Student: The target is an Htaa domain-containing protein from Arthrobacter, possibly just one domain: MGAGILWPIKTSLTAYIESLDDGRIDVKEPAERRPEGFWFPLREGEAASGSGGSMEFAGSVRLSGHWGMLDVEFQDPRVDFDDAGAVLLIRERGGSNQERFVAISRLTRQPETSTGAASFATVLTGEGAFLLGGQYPAGTALSPVMLYPAIP

The starting design is a 71-residue minibinder: SMERMLRRILRELSEENGFTRIQEEYLVYKVLKYMRKNGLENLSSEDLRELAEAFVETVKKMRRHMPGIDN

Structure prediction before any mutation:
């Protein structure tokens, strides 16, 4: 298991999308869909800082349905660590500045797991809530993010 | 302007349907994006309302059928 994050996003939501006549889940390399969720490998050449600043991952997962009323792309996730925990960001789609990232959720470290991964509870920000069509308020829990390999 | 008119229509429809301010802003964003993509530049007030209502009905369907806050 190389370095990366494994993230189901929100399992009930992805199941719902797949139930829609026009529902789509599009996965773009180097991201891949696994039974446990979506894998986003750590971006080469932008390796995590030795001092724990930021980790950038690569690939995208796009969820769409309802004639595009729901249409969100989790592109090139980035995790920024701070004293209280971490923030998950994604690249802003279609903007004039492709280097802009949007903080979509707050990450909180969970107790140690036996899988060799660091587990983070995930809670939507206001920006994340907007990207999901306002169907879930800020503060809504998403599926946990699993970071490989485990960090201290 | 057409954007101002749209915002007024969606303010009314959001209040009628109990949408949050985030949902209202999302609707404005999506309707404007649709209009721009399809070259809809000079809609009458009546046509604009009809379009907005179609988008509102889709949000109502999503709210009714999408999974709740708990996993």
């Amino acid at each position: 298991m190389g370095a990366g994050i494994l993230w189901p996003i929100k399992t009930s939501l992805t199941a719902y999308i797949e139930s829609l006549d026009d529902g789509r889940i599009d996965v773009k390399e180097p991201a891949e869909r696994r039974p446990e969720g979506f894998w986003f490998p750590l971006r080469e050449g932008e390796a995590a800082s030795g001092s724990g600043g930021s980790m950038e991952f690569a690939g995208s997962v796009r969820l769409s349905g309802h004639w595009g009323m729901l249409d969100v792309e989790f592109q090139d996730p980035r995790v920024d660590f701070d004293d209280a925990g971490a923030v998950l960001l994604i690249r802003e789609r279609g903007g004039s500045n492709q280097e802009r990232f949007v903080a979509i959720s707050r990450l909180t470290r969970q107790p140690e797991t036996s899988t060799g991964a660091a587990s983070f509870a995930t809670v939507l920000t206001g920006e994340g809530a907007f990207l999901l069509g306002g169907q879930y308020p800020a503060g809504t829990a998403l599926s946990p993010v699993m970071l490989y390999p485990a960090i201290p | 302007s057409m954007e101002r008119m749209l915002r007024r229509i969606l303010r009314e429809l959001s209040e009628e349907n109990g949408f949050t301010r985030i949902q209202e802003e999302y609707l404005v964003y999506k309707v404007l994006k649709y209009m721009r993509k399809n070259g809809l530049e000079n809609l009458s007030s009546e046509d604009l309302r009809e379009l907005a209502e179609a988008f509102v009905e889709t949000v109502k369907k999503m709210r009714r059928h999408m999974p709740g806050i708990d996993n």

How does it sit?

Tutor: Every structure and binding effect here is predicted; none is measured. The binder's second helix lies against target Phe130 and Gly134, and its second and third helices surround target Met69. Its tail runs past target Tyr16, making backbone hydrogen bonds to target Lys10, Ser12 and Tyr136.

Student: With that as the baseline, what does Phe55→Met/Met66→Ile/Pro67→Ile do?

Tutor: Binder Phe55, in the third helix, touches target Met69. In the tail, Met66 contacts target Tyr16, Gln135 and Tyr136, while Pro67 meets target Ser12 and Tyr16 and bonds to Tyr136. Predicted affinity is much lower. No reliable pose emerges, so no single replacement can be blamed.

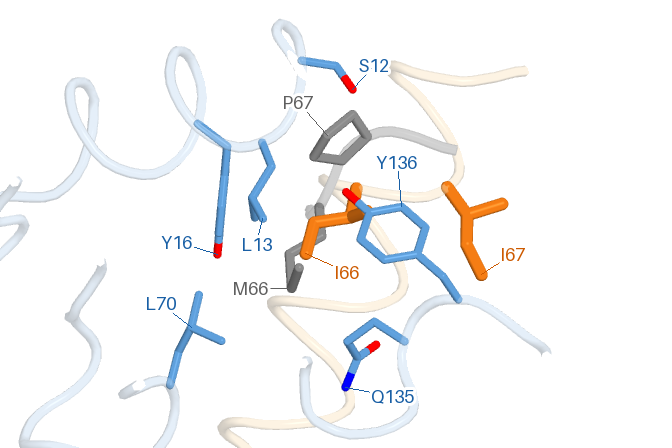
Met66→Ile/Pro67→Ile near target Tyr16 and Tyr136, with old side chains gray, new ones orange and target residues blue. Each close-up shows one of several predicted models, with close polar atoms joined by dashes; the text follows the consensus of the predictions, so the two can differ.

Student: What about His65→Gly, where the third helix rests on target Tyr16?

Tutor: Predicted binding is about the same, and the baseline stays. Glycine only grazes Tyr16, which suggests that the histidine's contact contributes little.

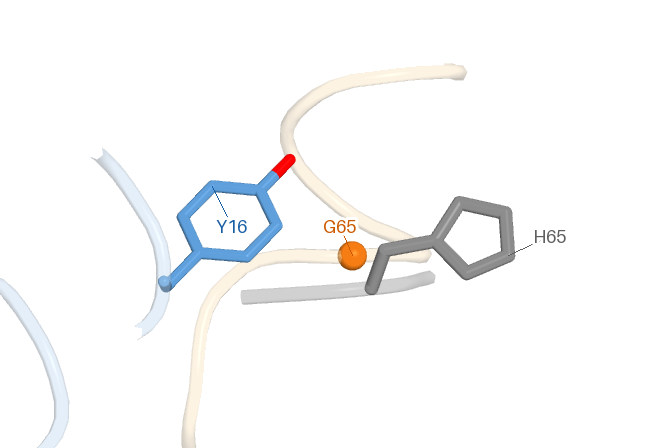
His65→Gly beside target Tyr16.

Student: And Lys33→Gln/Arg63→Leu/Asp70→Asn?

Tutor: Binder Lys33 sits near the like-charged target Arg93, while Arg63 and Asp70 brush target Gln135 and Lys10, respectively. The variant is predicted to diminish binding. The charge pairing disappears and Leu63 settles against Gln135, but binder Met62 loses that contact, and Gln33 and Asn70 find no lasting partner. These mixed changes leave the decline unexplained.

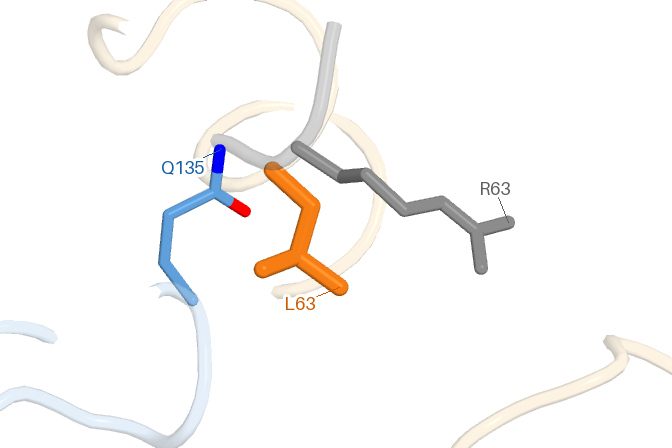
Arg63→Leu beside target Gln135.

Student: In the tail, Ile69 touches target Pro137 and Thr140, and its backbone bonds to target Lys10. How does Ile69→Ala fare?

Tutor: It is predicted to boost binding and becomes the baseline. Alanine only skims those residues and target Tyr136, so contacts don't explain the gain. Perhaps a small, unbranched side chain lets the tail settle more easily.

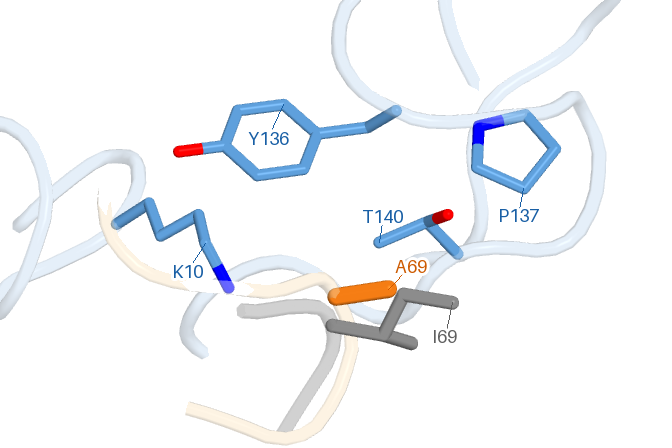
Ile69→Ala among target Lys10, Tyr136, Pro137 and Thr140.

Student: Gln23, in the second helix, lies against target Gly134. What happens with Gln23→His?

Tutor: Predicted affinity is far lower. Histidine keeps the contact and even hydrogen-bonds to the Gly134 backbone. Its rigid ring may fit less comfortably, though the contacts show no clear cause.

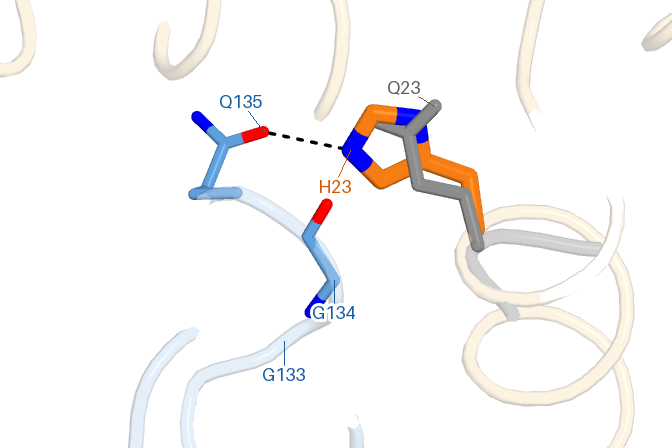
Gln23→His beside target Gly133, Gly134 and Gln135.

Student: On the same helix, Lys30 touches target Met69 and bonds to the backbone of target Gly68. What about Lys30→Ile?

Tutor: This is predicted to diminish binding sharply. Isoleucine still meets Met69, but its side chain cannot donate a hydrogen bond. Lysine probably suits the site by offering both a hydrocarbon stem and a polar tip.

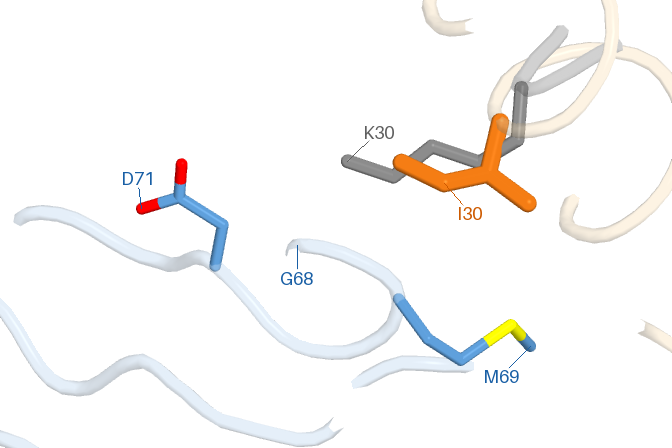
Lys30→Ile near target Gly68, Met69 and Asp71.

Student: How does Gln23→Leu do at the contact with target Gly134?

Tutor: Predicted affinity is lower. Leucine maintains that contact, while binder Lys61 loses target His66. A wholly nonpolar group may be a poorer neighbor for the exposed target backbone.

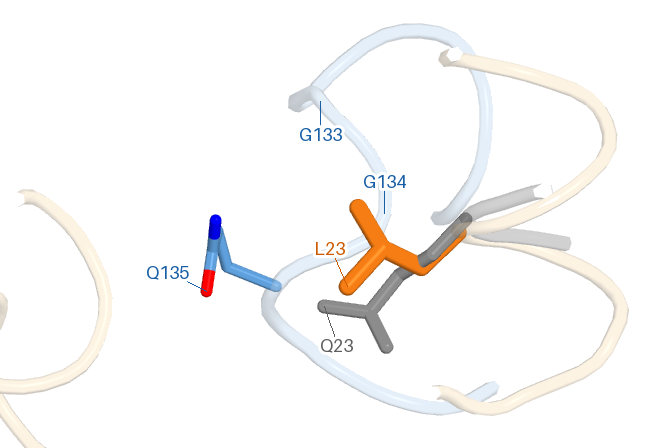
Gln23→Leu beside target Gly133, Gly134 and Gln135.

Student: Tyr29, in the second helix, leans on target Phe130. What does Tyr29→Phe do?

Tutor: Predicted binding is essentially unchanged, so the baseline keeps tyrosine. Phenylalanine meets Phe130 too, suggesting that the hydroxyl is dispensable.

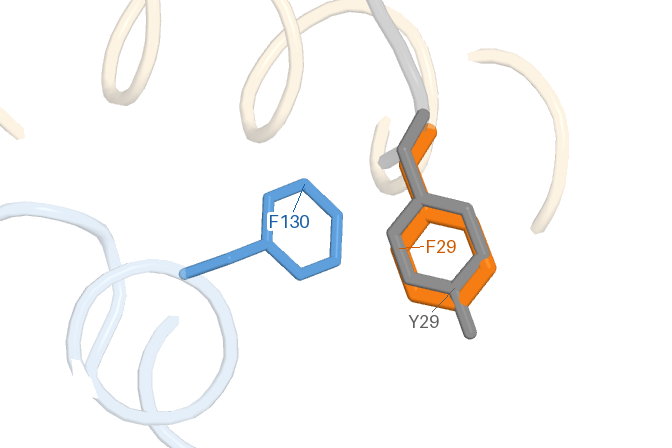
Tyr29→Phe beside target Phe130.

Student: And Gln23→Met, again facing target Gly134?

Tutor: It is predicted to diminish binding. As with leucine, the Gly134 contact persists and binder Lys61 leaves target His66. Methionine is flexible and histidine polar, but this site may prefer glutamine's combination of both traits.

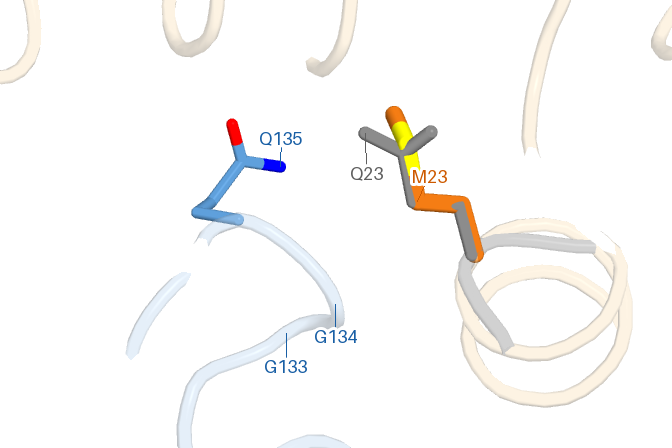
Gln23→Met beside target Gly133, Gly134 and Gln135.

Student: What comes of Glu25→Asp/Tyr29→Leu/Met66→Leu?

Tutor: Binder Glu25 grazes target Phe130, Tyr29 rests on it, and Met66 lies among target Tyr16, Gln135 and Tyr136. Predicted affinity is much lower. Asp25 and Leu29 keep similar contacts, but Leu66 trades Tyr136 for target Leu13. Among other shifts, binder Pro67 loses its Tyr16 contact and its bond to Tyr136. A displaced tail could explain the loss, though no replacement is isolated.

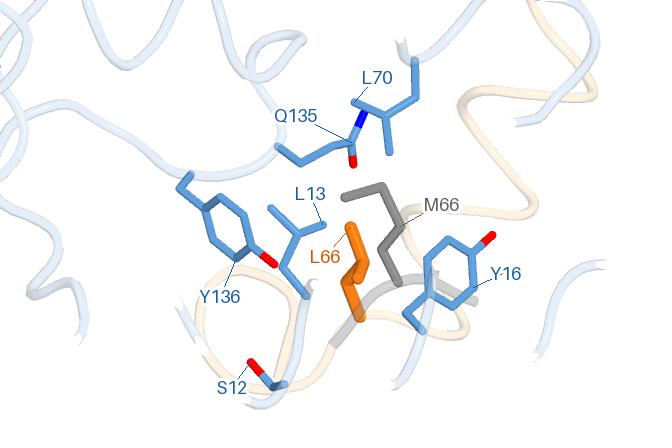
Met66→Leu among target Leu13, Tyr16, Gln135 and Tyr136.

Student: What about Tyr26→Asn/Met62→Asn/Met66→Ile?

Tutor: Binder Tyr26 bonds to the backbone of target Met69 and touches that residue, Phe130 and Gly133. Binder Met62 contacts target His66, Met69 and Gln135, and Met66 sits by target Tyr16, Gln135 and Tyr136. The variant is predicted to diminish binding greatly, and it has no dependable pose. Small polar asparagines probably cannot replace so much nonpolar surface, although Ile66 may also contribute.

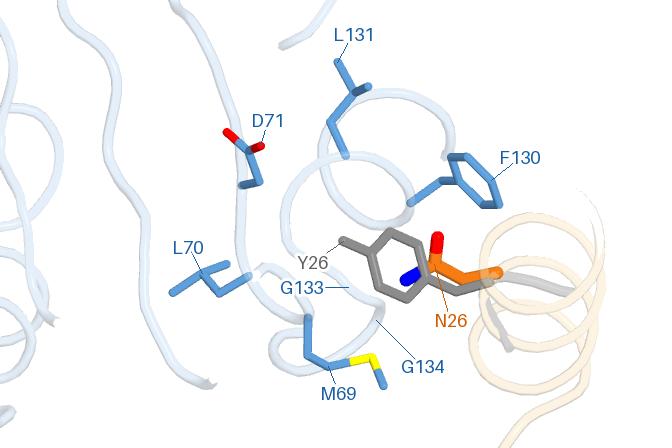
Tyr26→Asn near target Met69, Phe130 and Gly133, with the variant laid onto the earlier design's pose.

Student: And Glu25→Val/Leu27→Ile/Met62→Ile?

Tutor: Binder Glu25 and Leu27 lightly touch target Phe130 and Met69, respectively, while Met62 spans target His66, Met69 and Gln135. Predicted affinity is lower. Yet Val25 now rests on Phe130, Ile27 stays peripheral, and Ile62 adds target Leu70. All three newcomers branch close to the backbone, which helices tend to dislike, and that may outweigh the added contact.

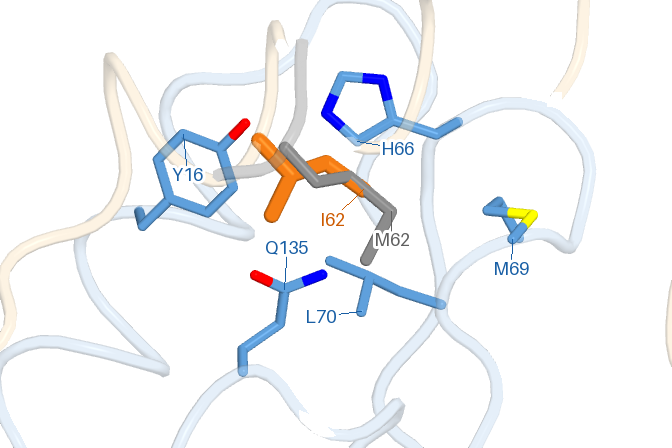
Met62→Ile among target His66, Met69, Leu70 and Gln135.

Student: How does Tyr26→Lys/Tyr29→Ile/Lys30→Leu fare?

Tutor: Both binder tyrosines contact target Phe130, and Tyr26 and Lys30 bond to the target backbone at Met69 and Gly68. Predicted affinity is far lower, and the binder's placement is uncertain. Losing two rings and both bonding groups plausibly undermines the second helix's hold, consistent with Lys30→Ile alone.

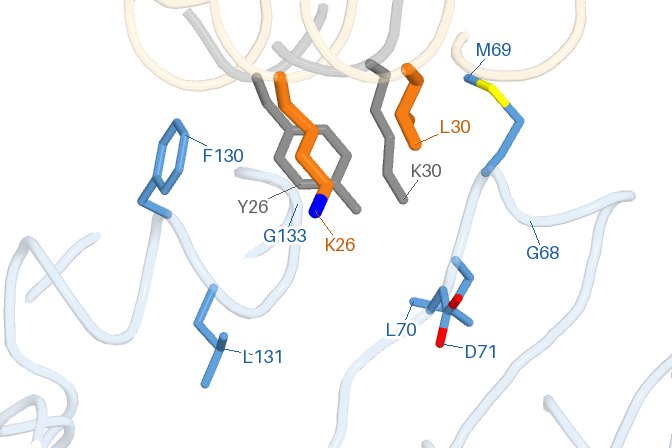
Tyr26→Lys/Lys30→Leu near target Gly68, Met69 and Phe130.

Student: What does Ile22→Met/Asn38→His/Val59→Phe do?

Tutor: In the second helix, Ile22 touches target Ala129 and Phe130, while Asn38 has no regular target partner. In the third, Val59 touches target Met69. The variant is predicted to boost binding, and all three replacements join the baseline.

Met22 additionally reaches target Gly126 and Gly134, Phe59 stays on Met69, and His38 remains unengaged. Binder Gln23 gains a bond to the Gly134 backbone, while Leu27 and Met62 settle against target Met69 and Leu70, respectively. The larger side chains may fill the interface better, but their shares cannot be separated.

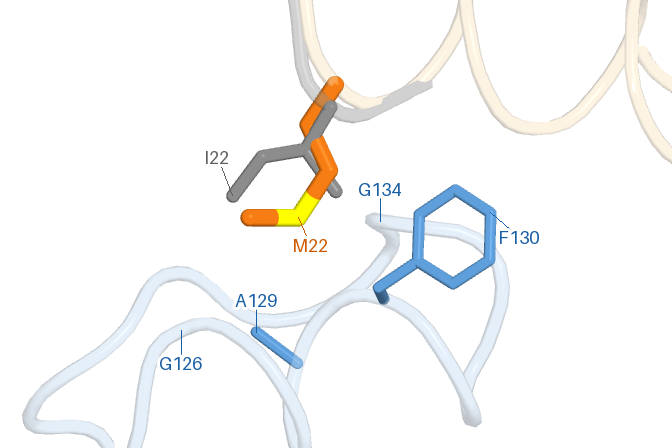
Ile22→Met among target Gly126, Ala129, Phe130 and Gly134.

Student: Lys61, in the third helix, lies against target His66. What about Lys61→Glu?

Tutor: Predicted affinity holds about level, and the baseline keeps lysine. Glutamate hardly reaches His66, and binder Pro67 loses a contact with target Leu13. Tolerance of a charge reversal suggests that position 61 is peripheral.

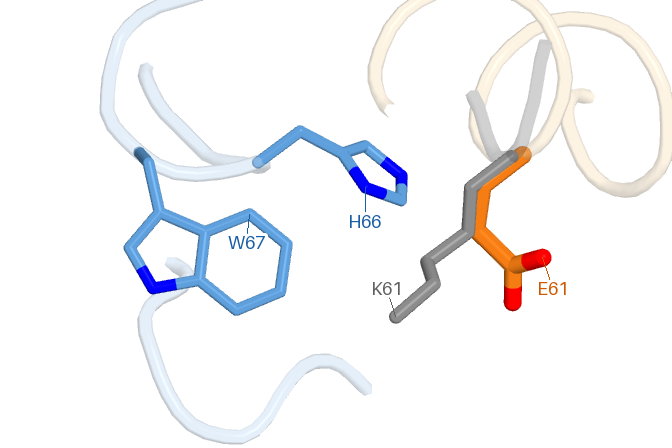
Lys61→Glu near target His66 and Trp67.

Student: And Met22→Glu, where the binder covers target Gly126, Ala129, Phe130 and Gly134?

Tutor: It is predicted to diminish binding severely. Glutamate retains only a glancing contact with Phe130, although the tail gains contacts with target Leu13 and Lys10. Burying a carboxylate on this largely nonpolar patch would probably cost too much hydration.

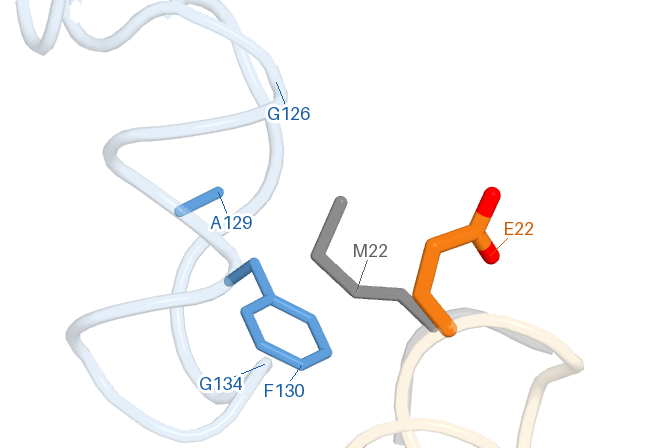
Met22→Glu among target Gly126, Ala129, Phe130 and Gly134.

Student: Which design is best overall?

Tutor: The one carrying Ile22→Met/Asn38→His/Val59→Phe/Ile69→Ala, with a confidently modelled interface and much higher predicted affinity than the start: SMERMLRRILRELSEENGFTRMQEEYLVYKVLKYMRKHGLENLSSEDLRELAEAFVETFKKMRRHMPGADN

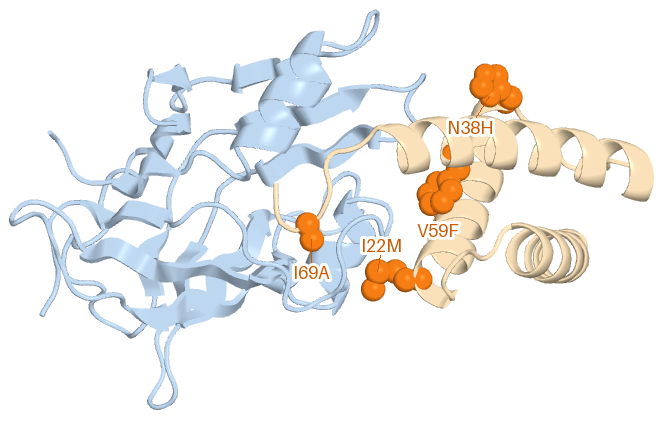
The whole final complex, with the target pale blue, the binder pale orange and side chains that differ from the start as orange spheres.

Student: What does this target want from a binder?

Tutor: The predictions favor nonpolar coverage of target Met69 and Phe130, edged by hydrogen bonds to the target backbone. On the binder, single replacements support methionine over a charged glutamate at 22, glutamine at 23, lysine at 30 and a small alanine at 69. Evidence for Tyr26, Phe55, Phe59, the flexible Met62 and Met66, and Pro67 comes only from contacts and combined replacements. Position 29 accepts tyrosine or phenylalanine, while 61 and 65 appear tolerant.

They argue against removing the polar tips at 23 and 30, combining beta-branched replacements in the helices, or disturbing the tail's bond to target Tyr136. Extra contacts alone do not ensure higher predicted affinity.